Sequence changes in a minibinder against a Bacillota PEP-utilizing enzyme

The target was a PEP-utilizing enzyme from Bacillota, or possibly one domain of it: MPLTGQGRRNGRILTRPEDGDQLQPGEILVTSTTNIGWTPLFPKAAAIVTDVGAPLSHAAIVARELGIPVVVGCGDATAKLVTGDRIVVDGGQGTVRILEKIRESEDQTES

The starting minibinder was: PSYYEIVLAELEATPGIPESTPLLREMLDEARDMERQAGDSDVAALKLARDIADLPMLIIERRRARAAQ

Predicted starting complex, target first:
Amino acid sequence: MPLTGQGRRNGRILTRPEDGDQLQPGEILVTSTTNIGWTPLFPKAAAIVTDVGAPLSHAAIVARELGIPVVVGCGDATAKLVTGDRIVVDGGQGTVRILEKIRESEDQTES
Amino acid sequence: PSYYEIVLAELEATPGIPESTPLLREMLDEARDMERQAGDSDVAALKLARDIADLPMLIIERRRARAAQ
């Protein structure tokens, strides 16, 4: 039985692959760019979204081979999303939709 | 034959997404180069190289599972 609908999860915005421990299993990894060093995080993610990237990038190919929905080159995902937003990723259509914004976008950050 | 060469042979022997095998080969080559450049002193780089190289094995498993269904 195929795993479908895996792109409907909380988003996790990361800026560095070294912060990958913050990514919880089943979250959607959202980042501005990716390189080969990000790819070890992909098996844990329910989906991958990047602002920048090409259809044949390491991120796009690895995610597809793992069966994980991926949208690269989204442009503004990290500007529109904060960790905790509920989103839907459709890798076939290349779309990212926000289902529910976390109301206090800074609630997850302590100062 | 190195671990990298064994994994590459397995990648080429299993059907996958078009154009993915050459890219996955590049990933393995980069991981091998990272390992060489790290030598025996850059533990973080060695770990990263290994983590990257482990992905093609997972991908081979996924390819085989799809083919067997």

All structures and effects described here were predicted by computer, and none was confirmed by experiment.

The first round made M27V, and predicted binding stayed about the same. In the binder's second helix, M27 had lain against target I36, T39, H58 and V62, and valine reached all but T39. Nearby, binder I17 let go of target R64 and E65 while binder E19 engaged them. A shorter hydrophobic side chain appeared sufficient, but the starting design remained the baseline, the best design so far and the parent of each new variant.

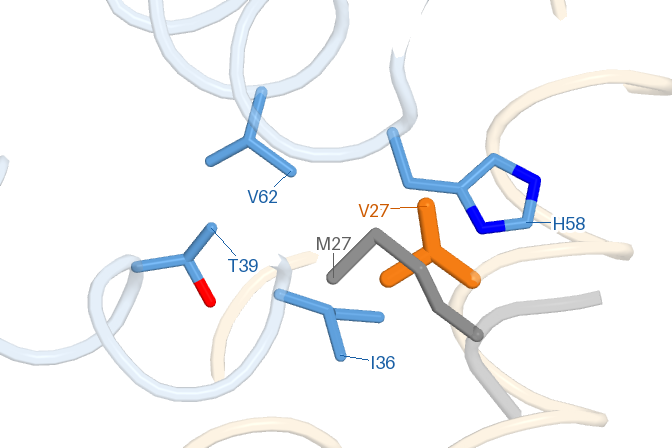
M27V, with the old side chain in gray, the new one in orange and target I36, T39, H58 and V62 in blue. Each close-up shows one of several predicted models, with close polar atoms joined by dashes; only those that persist from model to model count as bonds in the text.

M27T+R62V came out far behind in the prediction, with no reliable binding pose. Threonine is about the size of the tolerated valine but would bring a hydroxyl to the largely hydrophobic patch around target I36 and V62. In the third helix, valine could not replace the hydrogen bond from binder R62 to the backbone of target L66. Either mutation could have been responsible.

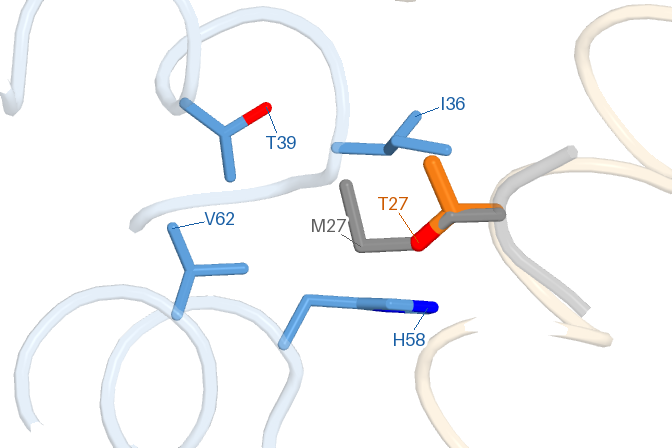
M27T laid onto the baseline pose, beside target I36, T39, H58 and V62.

With L23D, predicted binding was weaker. The leucine, in the second helix, had rested on target S57, H58 and I61, whereas aspartate touched only I61. Binder I17 also lost its hold on target R64 and E65, and a new contact between binder L48 and target G37 did not compensate. A carboxylate is costly to strip of water, which probably made it a poor fit here.

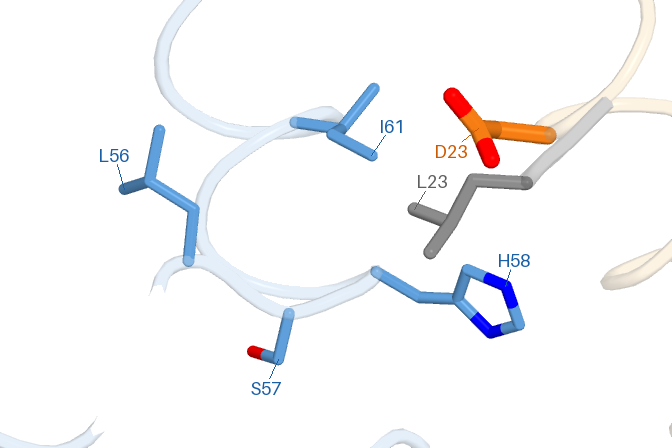
L23D near target L56, S57, H58 and I61.

L55V came out ahead in the prediction and became the baseline. From the third helix, leucine had covered target T39, P40 and P43, while valine touched only T39; binder E19 also left target L56. These losses do not explain the gain, though the smaller side chain may have let the helix sit more comfortably.

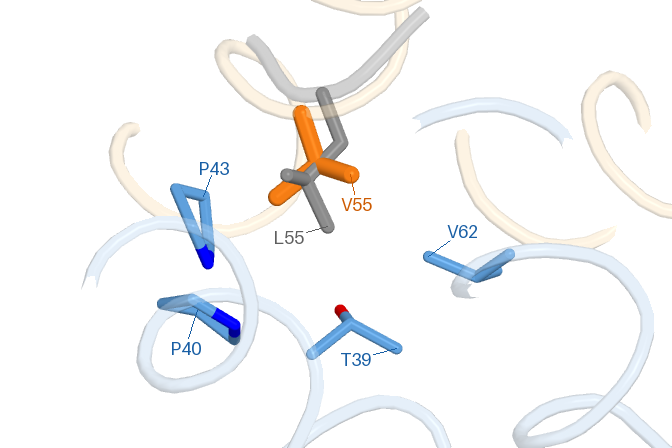
L55V facing target T39, P40, P43 and V62.

Predicted binding was much weaker with I59R, and the complex could no longer be placed with confidence. Binder I59, a turn further along the third helix, had packed against target E65 and L66. Arginine might in principle pair with the glutamate, but the result suggested that this position needed compact hydrophobic packing more than a charge.

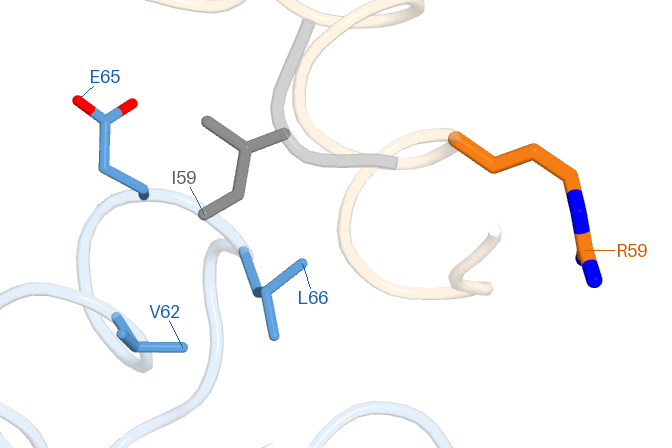
I59R superimposed on the baseline pose, with target V62, E65 and L66.

L23N+E30D finished level with the baseline in the prediction and was not kept. Asparagine preserved the leucine's contacts with target H58 and I61 and added hydrogen bonds to H58 and the backbone of target L56. Further down the second helix, D30 touched target I36 as glutamate had, and binder V55 gained target V62. Position 23 thus seemed to accept a neutral polar group that found partners, although asparagine was not tried alone.

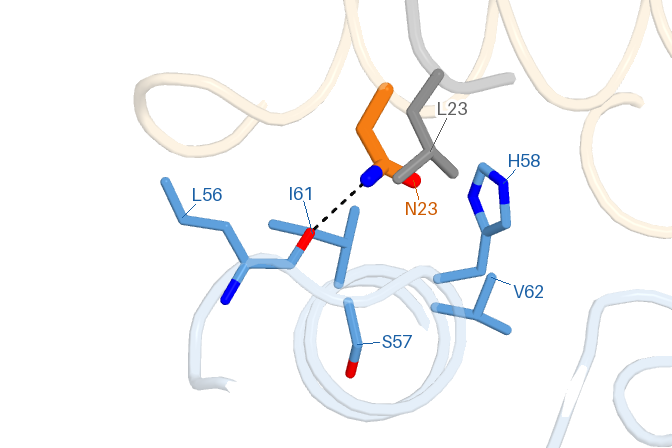
L23N among target L56, S57, H58, I61 and V62.

Next, L24K made predicted binding far weaker and left no dependable pose. Binder L24 had only grazed target V62, so direct contact hardly accounts for the size of the effect. The leucine may have helped hold the binder's helices together, or lysine may have put a charge too near the hydrophobic part of the interface.

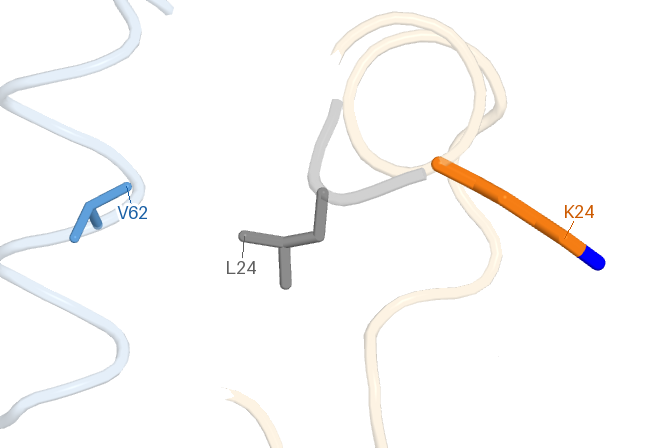
L24K placed on the baseline pose, next to target V62.

L23E fell behind in the prediction. Glutamate kept the leucine's contact with target I61 but lost H58, and binder I17 again came away from target R64 and E65. Since both acids had done poorly where asparagine was tolerated, negative charge looked a likelier problem than length or polarity.

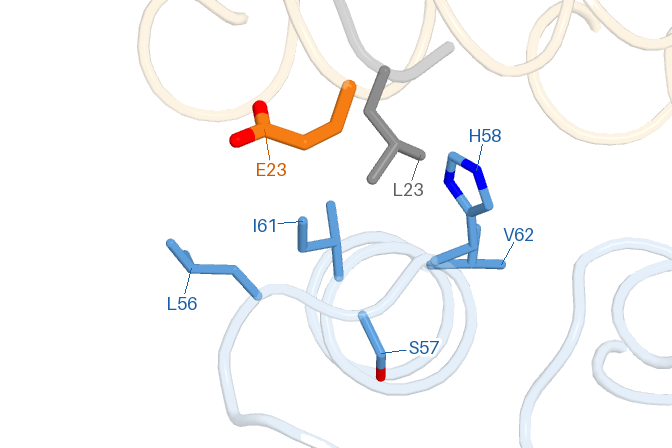
L23E alongside target L56, S57, H58, I61 and V62.

R66K left predicted binding essentially unchanged. Near the end of the third helix, arginine had formed a salt bridge with target E65 and a hydrogen bond to its backbone. Lysine made no lasting contact, while binder R62 settled against target L66. Salt bridges at the edge of an interface compete with water and often contribute little, as seemed the case here.

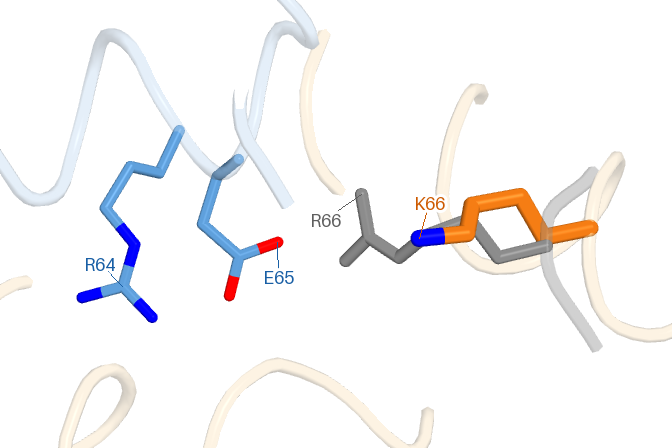
R66K near target R64 and E65.

I52M weakened predicted binding. Isoleucine, in the third helix, had fitted against target I36, G37 and P40. Methionine retained I36 and P40 but missed G37, and binder L23 lost target I61. A branched, relatively rigid side chain may have matched this surface better than a flexible one of similar volume.

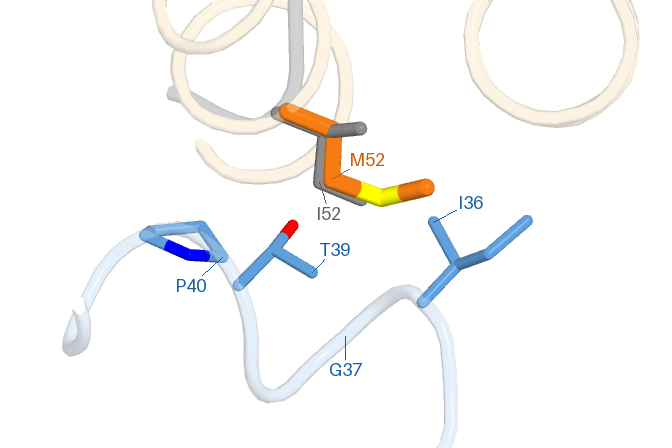
I52M against target I36, G37, T39 and P40.

The prediction put I17D+V55L far behind the baseline. From the loop before the second helix, I17 had packed against target R64 and E65 and hydrogen-bonded to E65 through its backbone. Aspartate traded this for a salt bridge with R64, at the price of sitting near the like charge of E65. The restored L55 reached target P43 and L66 as well as T39. Leucine had already done worse than valine, so the reversal probably cost something, and charge repulsion may have added to it.

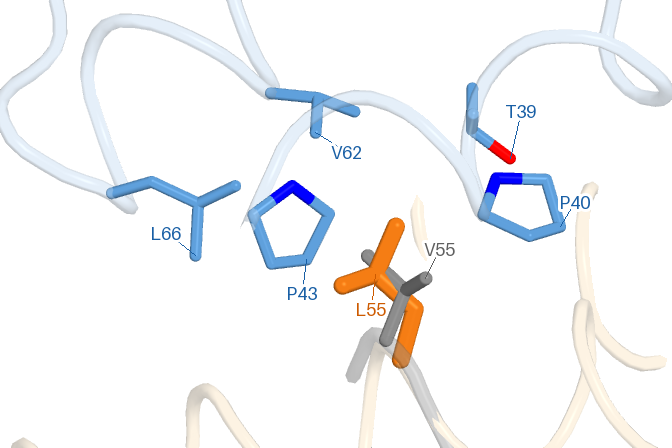
V55L with target T39, P40, P43, V62 and L66.

For L23P+R62P, predicted binding was far weaker, and no credible pose emerged. The mutations removed the leucine that met target H58 and I61 and the arginine that bonded to the backbone of target L66. Proline also lacks the amide hydrogen used in helical hydrogen bonding, so either helix could have been distorted; the two effects could not be separated.

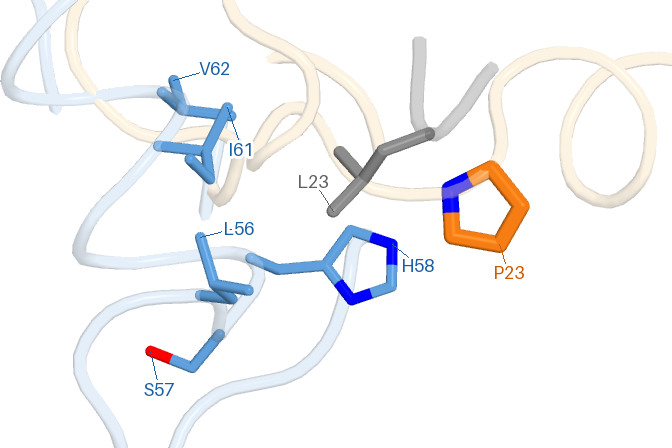
L23P overlaid on the baseline pose, near target L56, S57, H58, I61 and V62.

E30V made no real difference to predicted binding. Valine leaned on target I36 just as glutamate had, and as aspartate had earlier. Binder position 30 apparently supplied a peripheral contact for which neither charge nor a more hydrophobic side chain mattered much.

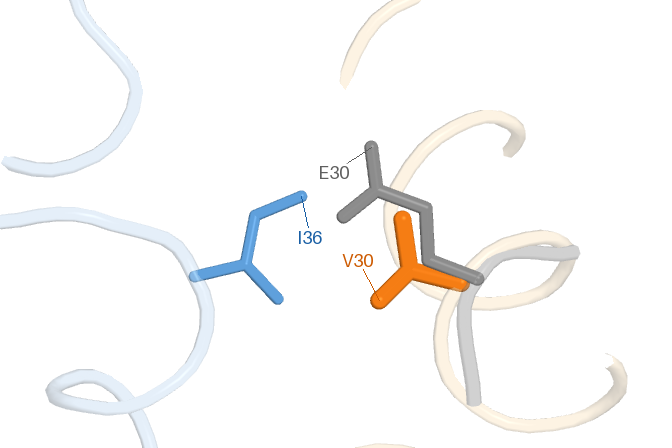
E30V beside target I36.

V55Q dropped far behind in the prediction. Glutamine kept the contact with target T39 and added P40. Elsewhere, binder E19 paired with target R64 and binder R62 packed against target L66, but binder I17 lost its backbone hydrogen bond to target E65. The amide had no evident hydrogen-bond partner, and with leucine also trailing valine, the site appeared to prefer something both small and nonpolar.

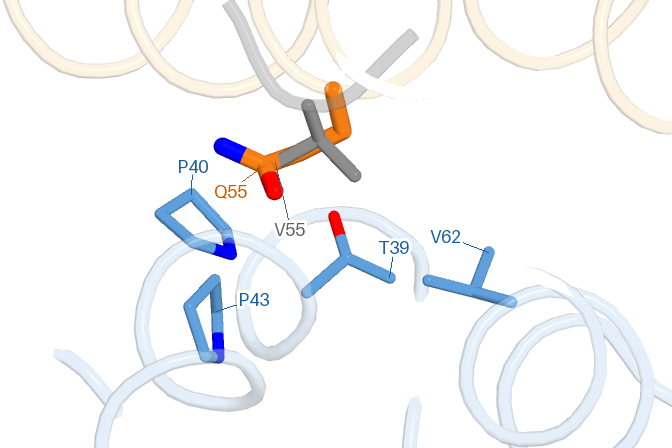
V55Q opposite target T39, P40, P43 and V62.

Predicted binding held steady with I17Q. Glutamine only brushed target E65, giving up the isoleucine's packing against target R64 and E65 and the backbone hydrogen bond. These loop contacts therefore seemed dispensable, and their loss was probably not the main reason that acids at binder position 23 had fared badly.

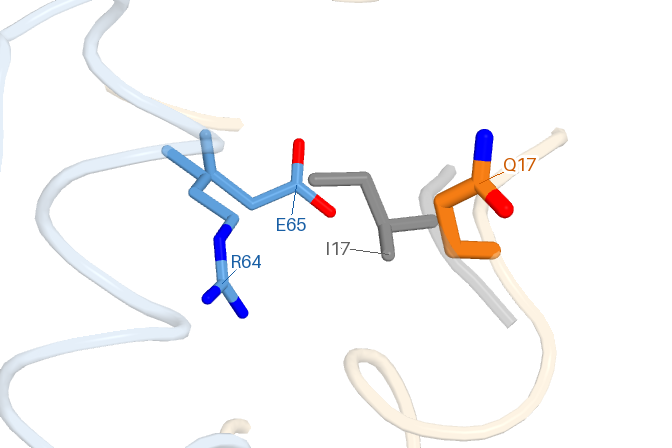
I17Q close to target R64 and E65.

R66N came out about even in the prediction. Like lysine, asparagine kept neither of the arginine's interactions with target E65. Binder R62 now hydrogen-bonded to the E65 backbone and packed against target L66, perhaps covering for the loss. Position 66 did not appear to need even a positive charge.

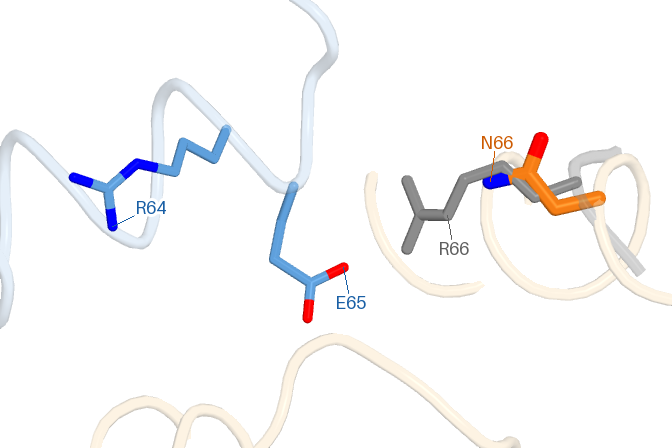
R66N with target R64 and E65.

With P22A+G39P, predicted binding was stronger, and both mutations passed into the baseline. Neither position touched the target consistently, before or after. Binder R62 gained packing against target L66 while binder I17 released target R64 and E65, which does not clearly explain the improvement. Alanine may have steadied the second helix, or proline may have stiffened the following loop, but neither was tested alone.

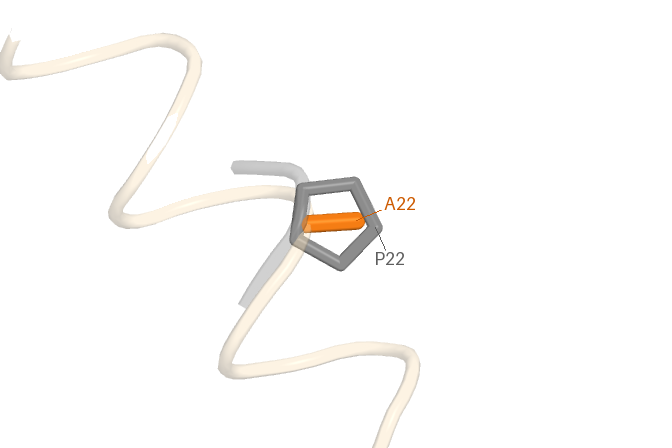
P22A, with no target residue close enough to be drawn.

I59Y+R66Y landed far behind in the prediction, without a trustworthy pose. The mutations replaced the isoleucine lying against target E65 and L66 and the arginine paired with E65. As position 66 had accepted other residues and position 59 had rejected arginine, crowding by Y59 was the likelier cause, though a contribution from Y66 could not be excluded.

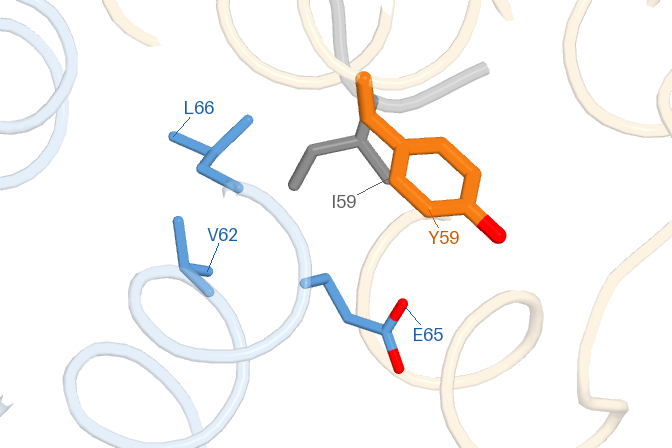
I59Y laid over the baseline pose, beside target V62, E65 and L66.

P56V made predicted binding much stronger and was kept. Neither proline nor valine made a stable target contact, but the position lies within the third helix, next to V55. Binder L48 now packed against target G37 and P40, and binder E19 regained target L56. Meanwhile binder S20 lost its hydrogen bond to target E65, and binder L23 and R62 lost their packing against target H58 and L66, respectively. Removing the proline plausibly made the helix more regular and seated its hydrophobic face better.

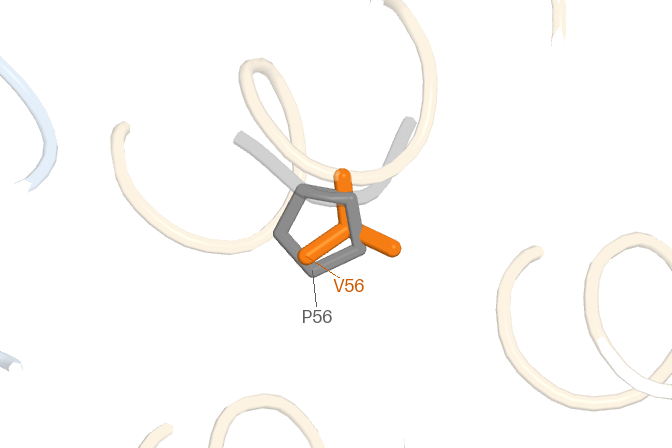
P56V, with no target residue near enough to appear.

That variant was the best of the run. It carried P22A+G39P+L55V+P56V, its interface was modelled with confidence, and its predicted binding was far stronger than at the start.

Its sequence was: PSYYEIVLAELEATPGIPESTALLREMLDEARDMERQAPDSDVAALKLARDIADVVMLIIERRRARAAQ

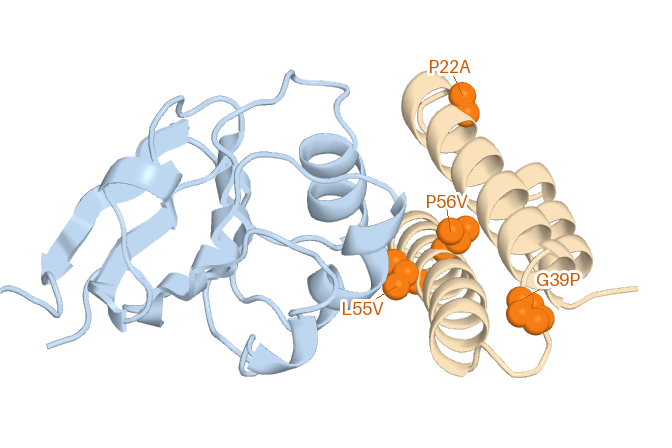
The final complex, with the target in pale blue, the binder in pale orange and the side chains at positions 22, 39, 55 and 56 as orange spheres.

Overall, the predictions favored a closely fitted hydrophobic face against the target's helical residues I36, G37, T39, P40, P43, I61, V62 and L66. The binder's third helix supplied most of it, through L48, I52, V55, L58 and I59, with L23 and M27 contributing from the second. Position 52 did better with isoleucine than methionine, position 55 with small, nonpolar valine, and position 59 with isoleucine rather than a long charged or, probably, aromatic residue. Position 27 accepted methionine or valine, and position 23 leucine or apparently asparagine. L48 and L58 were never varied, so their role rested on contacts alone.

At the polar edge, binder R63 and R66 paired with target E65, and binder R62 bonded to the backbone of target L66. R66 was replaceable, as were I17 and E30, while R62 was never changed alone and R63 not at all. The predictions disfavored acids at binder position 23, lysine at 24, and larger or polar residues at 55. They also favored attention to the backbone behind the interface, since the largest gain came from replacing a proline within the main binding helix, at a position with no steady target contact of its own.